Substitutions in a nanobody designed against an ASCH domain-containing protein

The target was an ASCH domain-containing protein, represented by this sequence: MLLSFKADVFERVKSGEKIYEHRRVFPDESVKAYLYISTPVKAIVGIMRLDNRVQIESWKKKYSYDEATLSRIDNYLSKHTVAMEITEFQMTNAIPLEKLRNDLPGFVVPQMYYYIENTELLKYLEKNLDPVGEPIKHSFDNIPPELICTH

The starting binder was a nanobody (VHH), numbered sequentially along its chain: DVQLVESGGGLVQPGGSLRLSCAASGFAIRNYLLGWFRQAPGKEREFIGAIFRTDNFPFYAVSVKGRFTISRDNSKNTLYLQMNSLRPEDTAVYYCAAIGFDEDTGEYYVYWGQGTLVTVSS

Modelled complex:
């Protein structure tokens, strides 16, 4: 998968302020997502793993003791139904949009996301992205309510 | 009054080094994702690297990895770009940027510097 984020969303994943990716529809399977950061960065900059799909509605019972969290859950349910755990985040070297277009004729900037299995884009990314620093692994044990439907 | 001002650009020979500074006023850089960009003649502005606000961890475009180093000094409100092993293809106007997010409006915004010219020529 090639997934588009804004720069602030990307940084919140790195900081641990965002540990879930929220969608209306998402496959219930482990997904490797390459990250494209939109304007002004306009570059592929990392890789994350999305796994362990959860129904956002199920959080209403789990966080029933916290009214602020229930309010945020209701707000997210207006646009989303499922959340995926961001289990790992790995920074890489950045491949800017200009280089992507030069090396891959017909490269399409993702509006939200698109699948890339069995494509020249996937082969290119596997060859040209090198890890930078250690991967960040998020913990999902005893998730505090402030992390639920906040980002 | 928000401002970013780049300095340190100039003419350098291939293989040389330059250090760019980006001084901010009217806001605290510690609150921003800070980036360096460049624009060569006839090309679009290109991302070359950035540094996170939370842990000072930098990341770089493949074209400059291993040659350029980004750092910041929050106490001096200044972002730096150390450029080593310069090549003619590094000739460009270099811009710093501060990328912020307005949580009240849900919009992000960018403060741009005016740019500083780096020329790499024998």
């Amino acid at each position: 998968m090639l997934l588009s984020f804004k720069a602030d969303v990307f940084e919140r994943v790195k900081s641990g302020e965002k540990i879930y990716e929220h969608r209306r529809v998402f496959p219930d399977e482990s997904v490797k997502a390459y990250l494209y950061i939109s304007t002004p960065v306009k570059a592929i900059v990392g890789i994350m793993r999305l796994d362990n799909r959860v129904q956002i509605e199920s959080w209403k019972k789990k966080y029933s003791y916290d009214e602020a969290t229930l309010s945020r859950i209701d707000n997210y349910l207006s646009k989303h139904t499922v959340a995926m755990e961001i289990t790992e985040f790995q920074m890489t070297n950045a491949i800017p949009l200009e280089k992507l277009r030069n090396d891959l004729p017909g490269f399409v900037v993702p509006q939200m996301y698109y699948y890339i299995e069995n494509t020249e884009l996937l082969k290119y990314l596997e060859k040209n992205l090198d890890p930078v620093g250690e991967p960040i692994k998020h913990s999902f044990d005893n998730i505090p309510p402030e992390l639920i439907c906040t980002h | 009054d928000v401002q970013l001002v780049e300095s340190g650009g100039g003419l350098v020979q291939p293989g040389g080094s330059l250090r760019l500074s980006c001084a901010a006023s009217g806001f605290a850089i510690r609150n921003y994702l800070l980036g360096w960009f460049r624009q060569a003649p006839g090309k679009e502005r290109e991302f070359i690297g950035a540094i996170f606000r939370t842990d000072n961890f930098p990341f770089y475009a493949v074209s400059v990895k291993g040659r350029f180093t980004i750092s910041r000094d929050n106490s001096k409100n200044t972002l730096y770009l150390q450029m080593n092993s310069l090549r003619p293809e590094d000739t460009a106007v270099y811009y710093c940027a501060a990328i912020g997010f307005d949580e009240d409006t849900g919009e992000y915004y960018v403060y741009w510097g005016q740019g500083t010219l780096v020329t790499v020529s024998s």

All structures and binding outcomes described here were predicted by computer, and none was measured.

The first mutant, Tyr108Glu in CDR3, ranked far higher than the starting design. The tyrosine had rested against target Lys6. Glutamate kept that contact, reached target Ala7 and formed hydrogen bonds to the backbone of Ala7 and Asp8, while binder Arg53 gained a salt bridge to the same Asp8. These two target residues begin a helix, where exposed backbone NH groups suit a carboxylate, which probably explains the gain. This mutant became the running best.

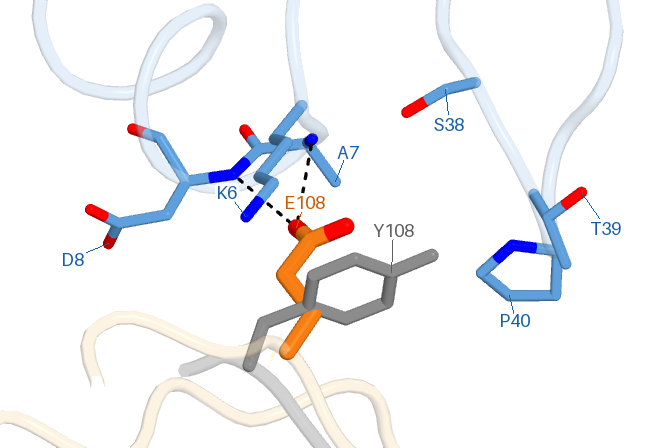
Tyr108Glu is shown with target Lys6, Ala7, Asp8 and Pro40, with the old side chain in gray, the new one in orange and target residues in blue. Only one of the repeated predictions is pictured each time, with dashes for its possible hydrogen bonds; the discussion ignores those that don't recur across predictions.

Leu33Arg, in CDR1, had a strongly negative predicted effect and was dropped. Leucine had only grazed target Ala7 and Glu11, yet with arginine the nanobody could not be placed reliably on the target. A long, charged side chain may have been hard to accommodate here, even with a glutamate nearby.

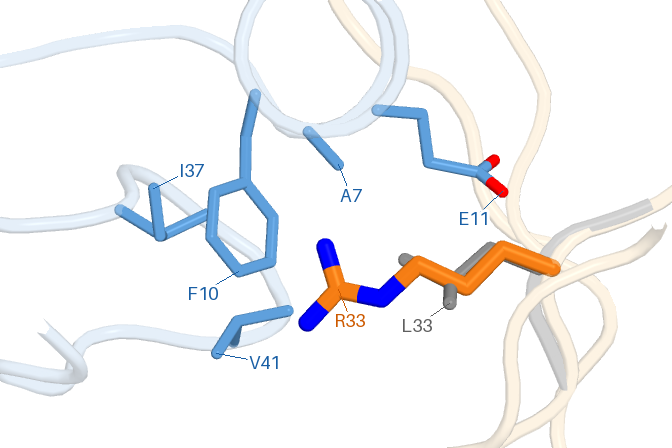
Leu33Arg is overlaid on the earlier design's pose, beside target Ala7, Phe10, Glu11, Ile37 and Val41.

The CDR2 mutant Asp55Asn ranked far below the running best. Aspartate had formed a salt bridge with target Lys14, and the mutant gave no dependable model of the complex. Because asparagine is nearly the same size but neutral, the negative charge was probably what mattered.

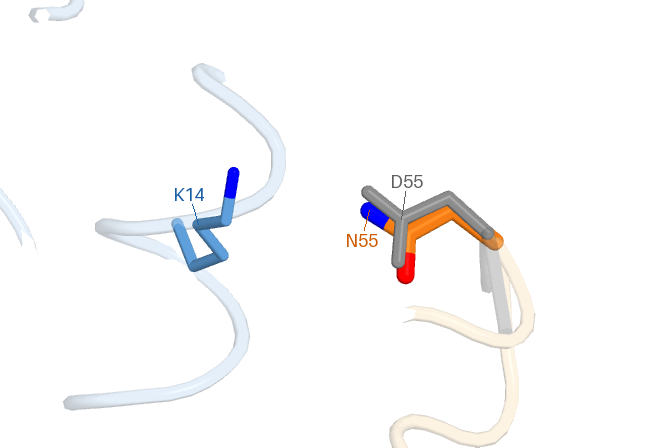
Asp55Asn is shown with target Lys14.

Thr54Ser, also in CDR2, ranked higher and was carried forward. The substitution removed a methyl group while keeping the hydroxyl. Both residues made only marginal contact with target Glu11, so the contacts did not explain the improvement.

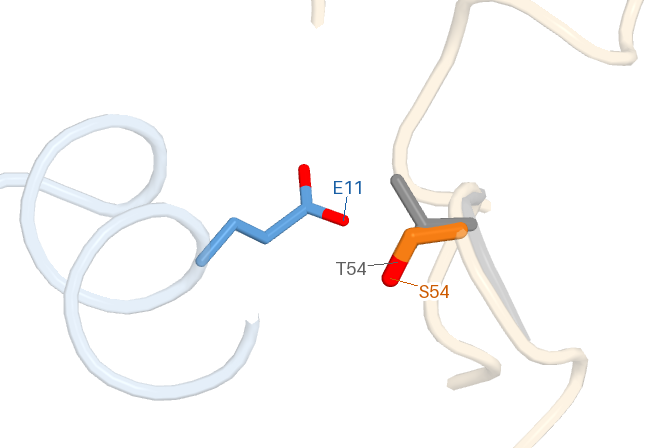
Thr54Ser is shown with target Glu11.

For Arg53Gly in CDR2, the predicted effect was large and negative. Arginine had formed salt bridges with target Asp8 and Glu11, and had also lain against Glu11 and made a backbone hydrogen bond to it. With glycine, no convincing binding arrangement emerged. Losing the charge pairs, and perhaps loosening the loop, apparently outweighed any relief from removing a positive charge near target Arg12. Arg53 was retained.

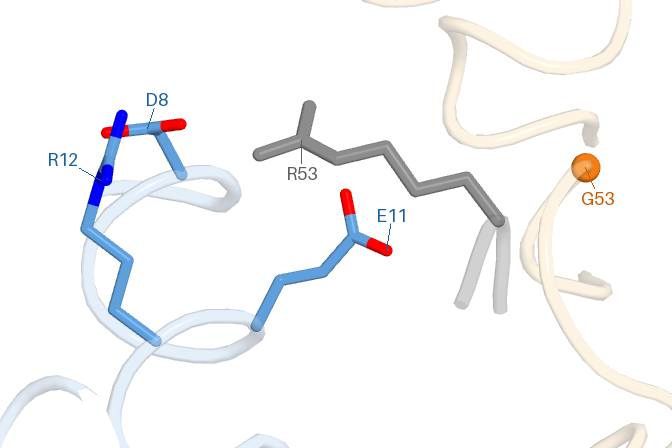
Arg53Gly is overlaid on the earlier design's pose, beside target Asp8, Glu11 and Arg12.

Phe57Arg, further along CDR2, ranked far lower than the running best. The phenyl ring had contacted target Lys14, Met91, Val132 and Gly133, whereas the mutant's position on the target was uncertain. A positive charge was plausibly unwelcome beside that lysine and its largely nonpolar neighbors.

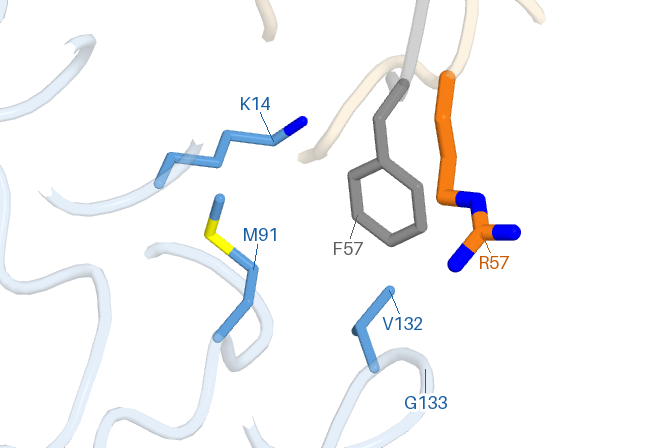
Phe57Arg is shown with target Lys14, Met91, Val132 and Gly133.

The predicted effect of the CDR2 substitution Phe52Val was strongly negative. Phenylalanine had been seated against target Met91 and the helix residues Phe10, Glu11 and Lys14. The mutant docked differently, with valine against target Tyr113 and Tyr115. The small, branched side chain probably could not fill the space that the ring had occupied, and it was not kept.

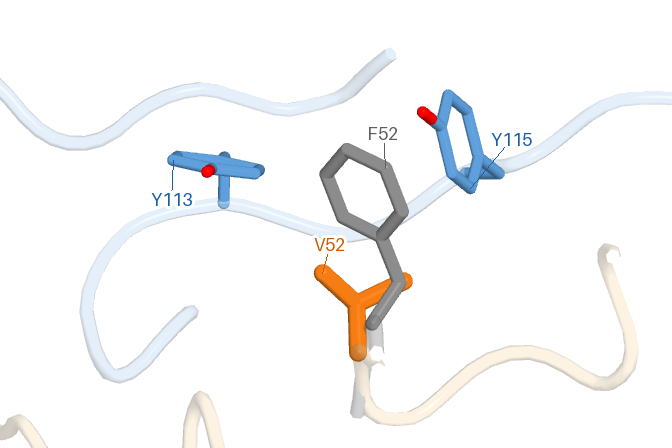
Phe52Val is shown with target Tyr113 and Tyr115, with the earlier binder superimposed on the new pose.

With Ile99Trp in CDR3, the design ranked far lower. Isoleucine had touched target Pro40, and tryptophan touched both Pro40 and Val41, but binder Arg53 lost its salt bridge to target Asp8. The bulky indole may have disturbed the fit elsewhere in the interface despite its added hydrophobic contact. The running best kept isoleucine.

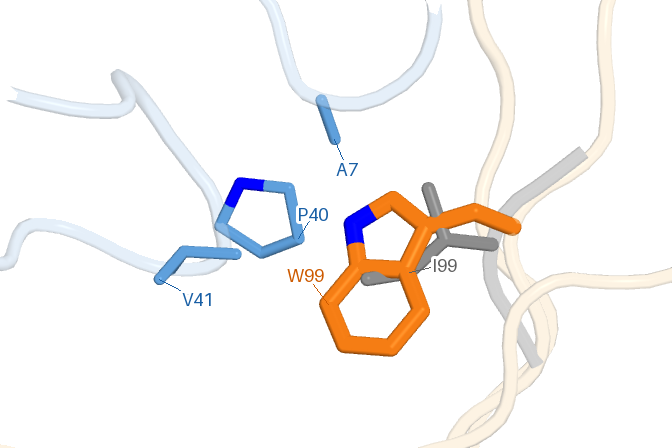
Ile99Trp is shown with target Ala7, Pro40 and Val41.

Phe52His in CDR2 ranked far below the running best. In place of the phenylalanine's packing against target Phe10, Glu11, Lys14 and Met91, the prediction offered no trustworthy interface. Histidine is aromatic but smaller and more polar. Taken with the valine mutant, this suggested that the position needed both size and hydrophobic character.

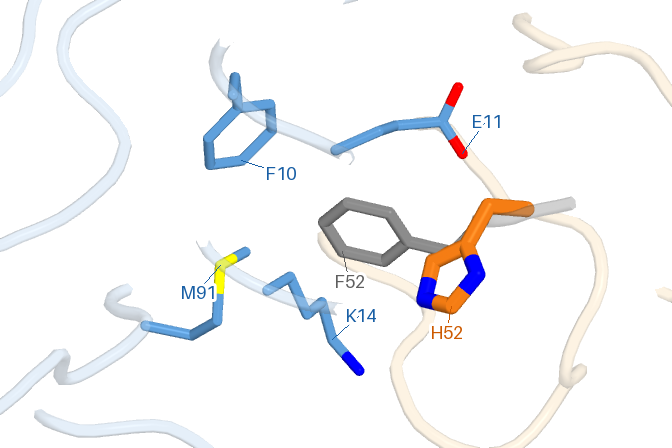
Phe52His is overlaid on the earlier design's pose, beside target Phe10, Glu11, Lys14 and Met91.

Leu33Phe in CDR1 had a positive predicted effect. Where leucine had only skimmed target Ala7 and Glu11, phenylalanine packed against Ala7 and Phe10, and binder Ser54 gained a hydrogen bond to target Glu11. The ring probably filled a nonpolar space that leucine had left partly empty and that arginine had suited poorly. The substitution joined Tyr108Glu and Thr54Ser in the running best.

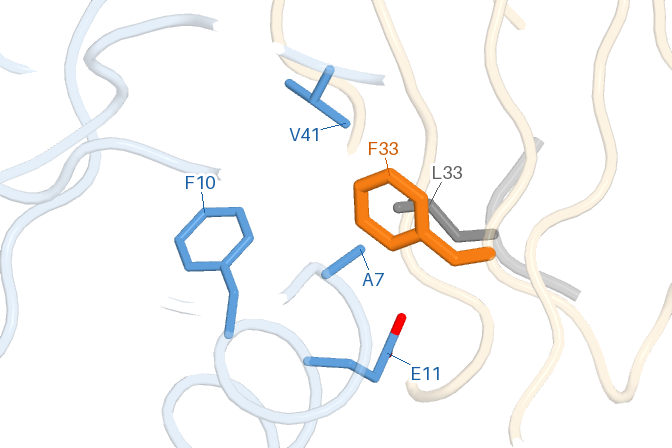
Leu33Phe is shown with target Ala7, Phe10, Glu11 and Val41.

Gly106Asp, in CDR3, left the ranking essentially unchanged and was not adopted. Glycine had made no consistent contact with the target, while aspartate made a backbone hydrogen bond to target Lys6. That bond may have added little because polar groups at a surface can also bond with water.

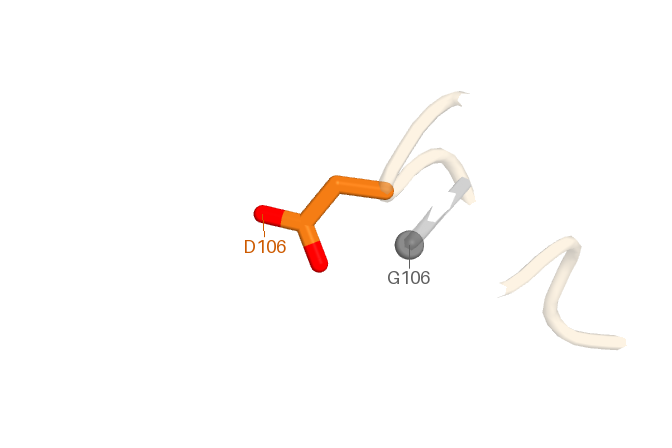
Gly106Asp is shown with no target residue near enough to be drawn.

The CDR2 mutant Phe57Tyr ranked lower than the running best. Of the phenylalanine's contacts with target Lys14, Met91, Val132 and Gly133, tyrosine preserved the packing against Val132 and formed a hydrogen bond to the Gly133 backbone. Accommodating the hydroxyl may have pushed the ring into a less favorable position, so that the new bond brought no net benefit.

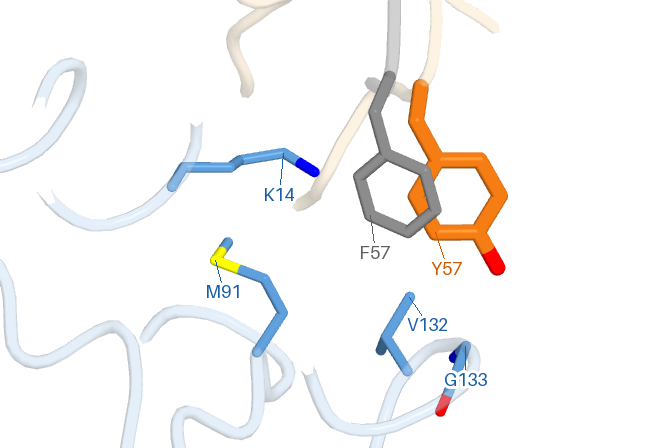
Phe57Tyr is shown with target Lys14, Met91, Val132 and Gly133.

Ser54His in CDR2 was about neutral in its predicted effect. Serine's hydrogen bonds to target Glu11 gave way to histidine packing against target Lys14 and Ser15, and binder Phe33 picked up a contact with Glu11. The gains and losses appeared to balance, and serine stayed.

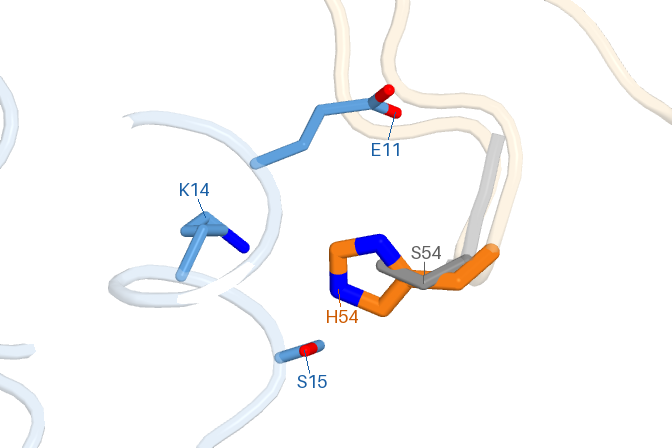
Ser54His is shown with target Glu11, Lys14 and Ser15.

At the same position, Ser54Lys ranked far lower. Unlike serine, which had bonded to target Glu11, lysine found no stable partner, and the nanobody shifted on the target. Binder Phe33 lost contact with target Phe10, and target Arg12 was no longer close to binder Arg53 or paired with binder Glu103. Since the fairly large histidine had been tolerated, the likelier cause was added positive charge near target Lys14 and binder Arg53.

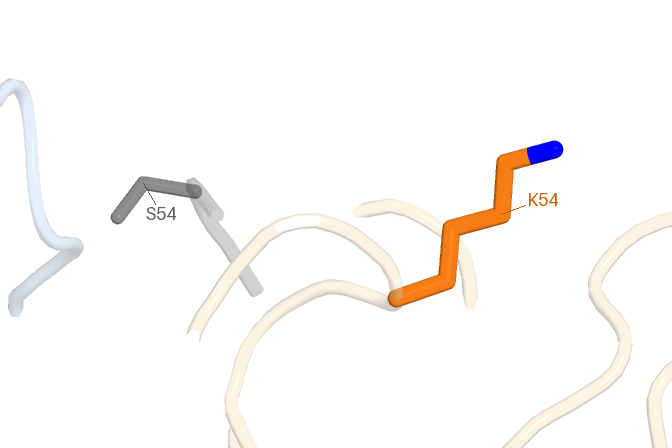
Ser54Lys is shown with the earlier binder superimposed on the new pose and no target residue near enough to be drawn.

Phe57Thr in CDR2 ranked about level with the running best and was not carried forward. Threonine kept the contact with target Lys14 but gave up those with Met91, Val132 and Gly133. The ring therefore seemed dispensable, which implied that arginine and tyrosine had suffered more from what they introduced than from lost packing.

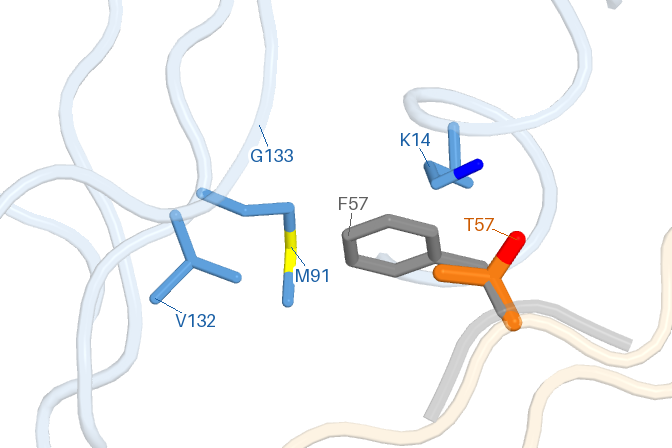
Phe57Thr is shown with target Lys14, Met91, Val132 and Gly133.

The CDR3 substitution Phe101His made no appreciable difference to the ranking. Both side chains lay against target Asp8, suggesting that this polar contact could accept either ring. Phenylalanine remained in place.

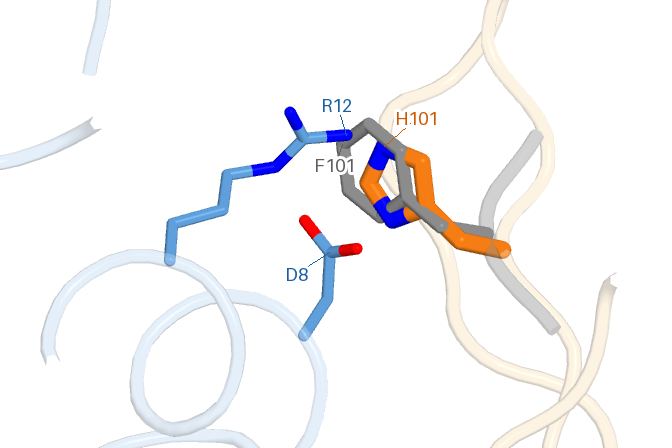
Phe101His is shown with target Asp8 and Arg12.

The best design overall was Leu33Phe/Thr54Ser/Tyr108Glu, which ranked far higher than the start and had a confidently predicted interface. Its sequence was: DVQLVESGGGLVQPGGSLRLSCAASGFAIRNYFLGWFRQAPGKEREFIGAIFRSDNFPFYAVSVKGRFTISRDNSKNTLYLQMNSLRPEDTAVYYCAAIGFDEDTGEEYVYWGQGTLVTVSS

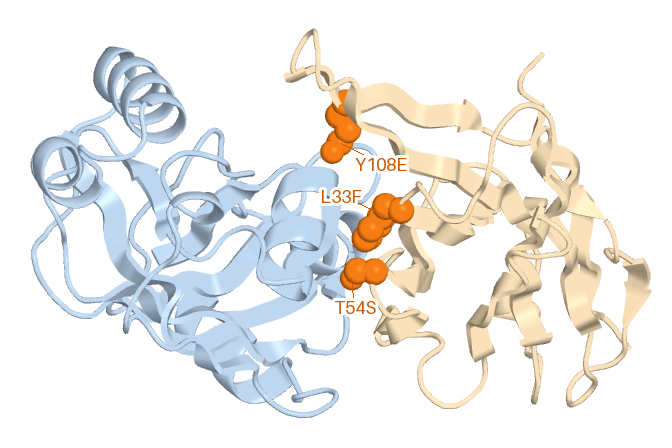
The whole final complex is shown with the target in pale blue, the binder in pale orange and the side chains of Leu33Phe/Thr54Ser/Tyr108Glu as orange spheres.

Taken together, the predictions favored a binder that matched both the polar and the nonpolar features of the target helix beginning at Ala7. The largest gain came from binder Glu108, which accepted hydrogen bonds from the backbone at the start of that helix. Along the helix, the predictions favored a positive side chain at binder position 53 for target Asp8 and Glu11, and a negative one at 55 for target Lys14. Phenylalanine was the best residue tried at binder positions 33 and 52, both against target Phe10. Serine or histidine suited binder position 54, and isoleucine was preferred to tryptophan at 99. The binder's framework residues Phe37, Phe47 and Trp112 covered target Pro40 and Val41, and its Tyr60 and Val62 made backbone hydrogen bonds with target Ala94, but their importance was not tested.

The binder tolerated threonine at 57, histidine at 101 and aspartate at 106 without benefit. The predictions argued against adding positive charge at 33, 54 or 57, removing the charge at 53 or 55, placing a smaller or more polar residue at 52, and using tyrosine at 57 or a side chain as bulky as tryptophan at 99.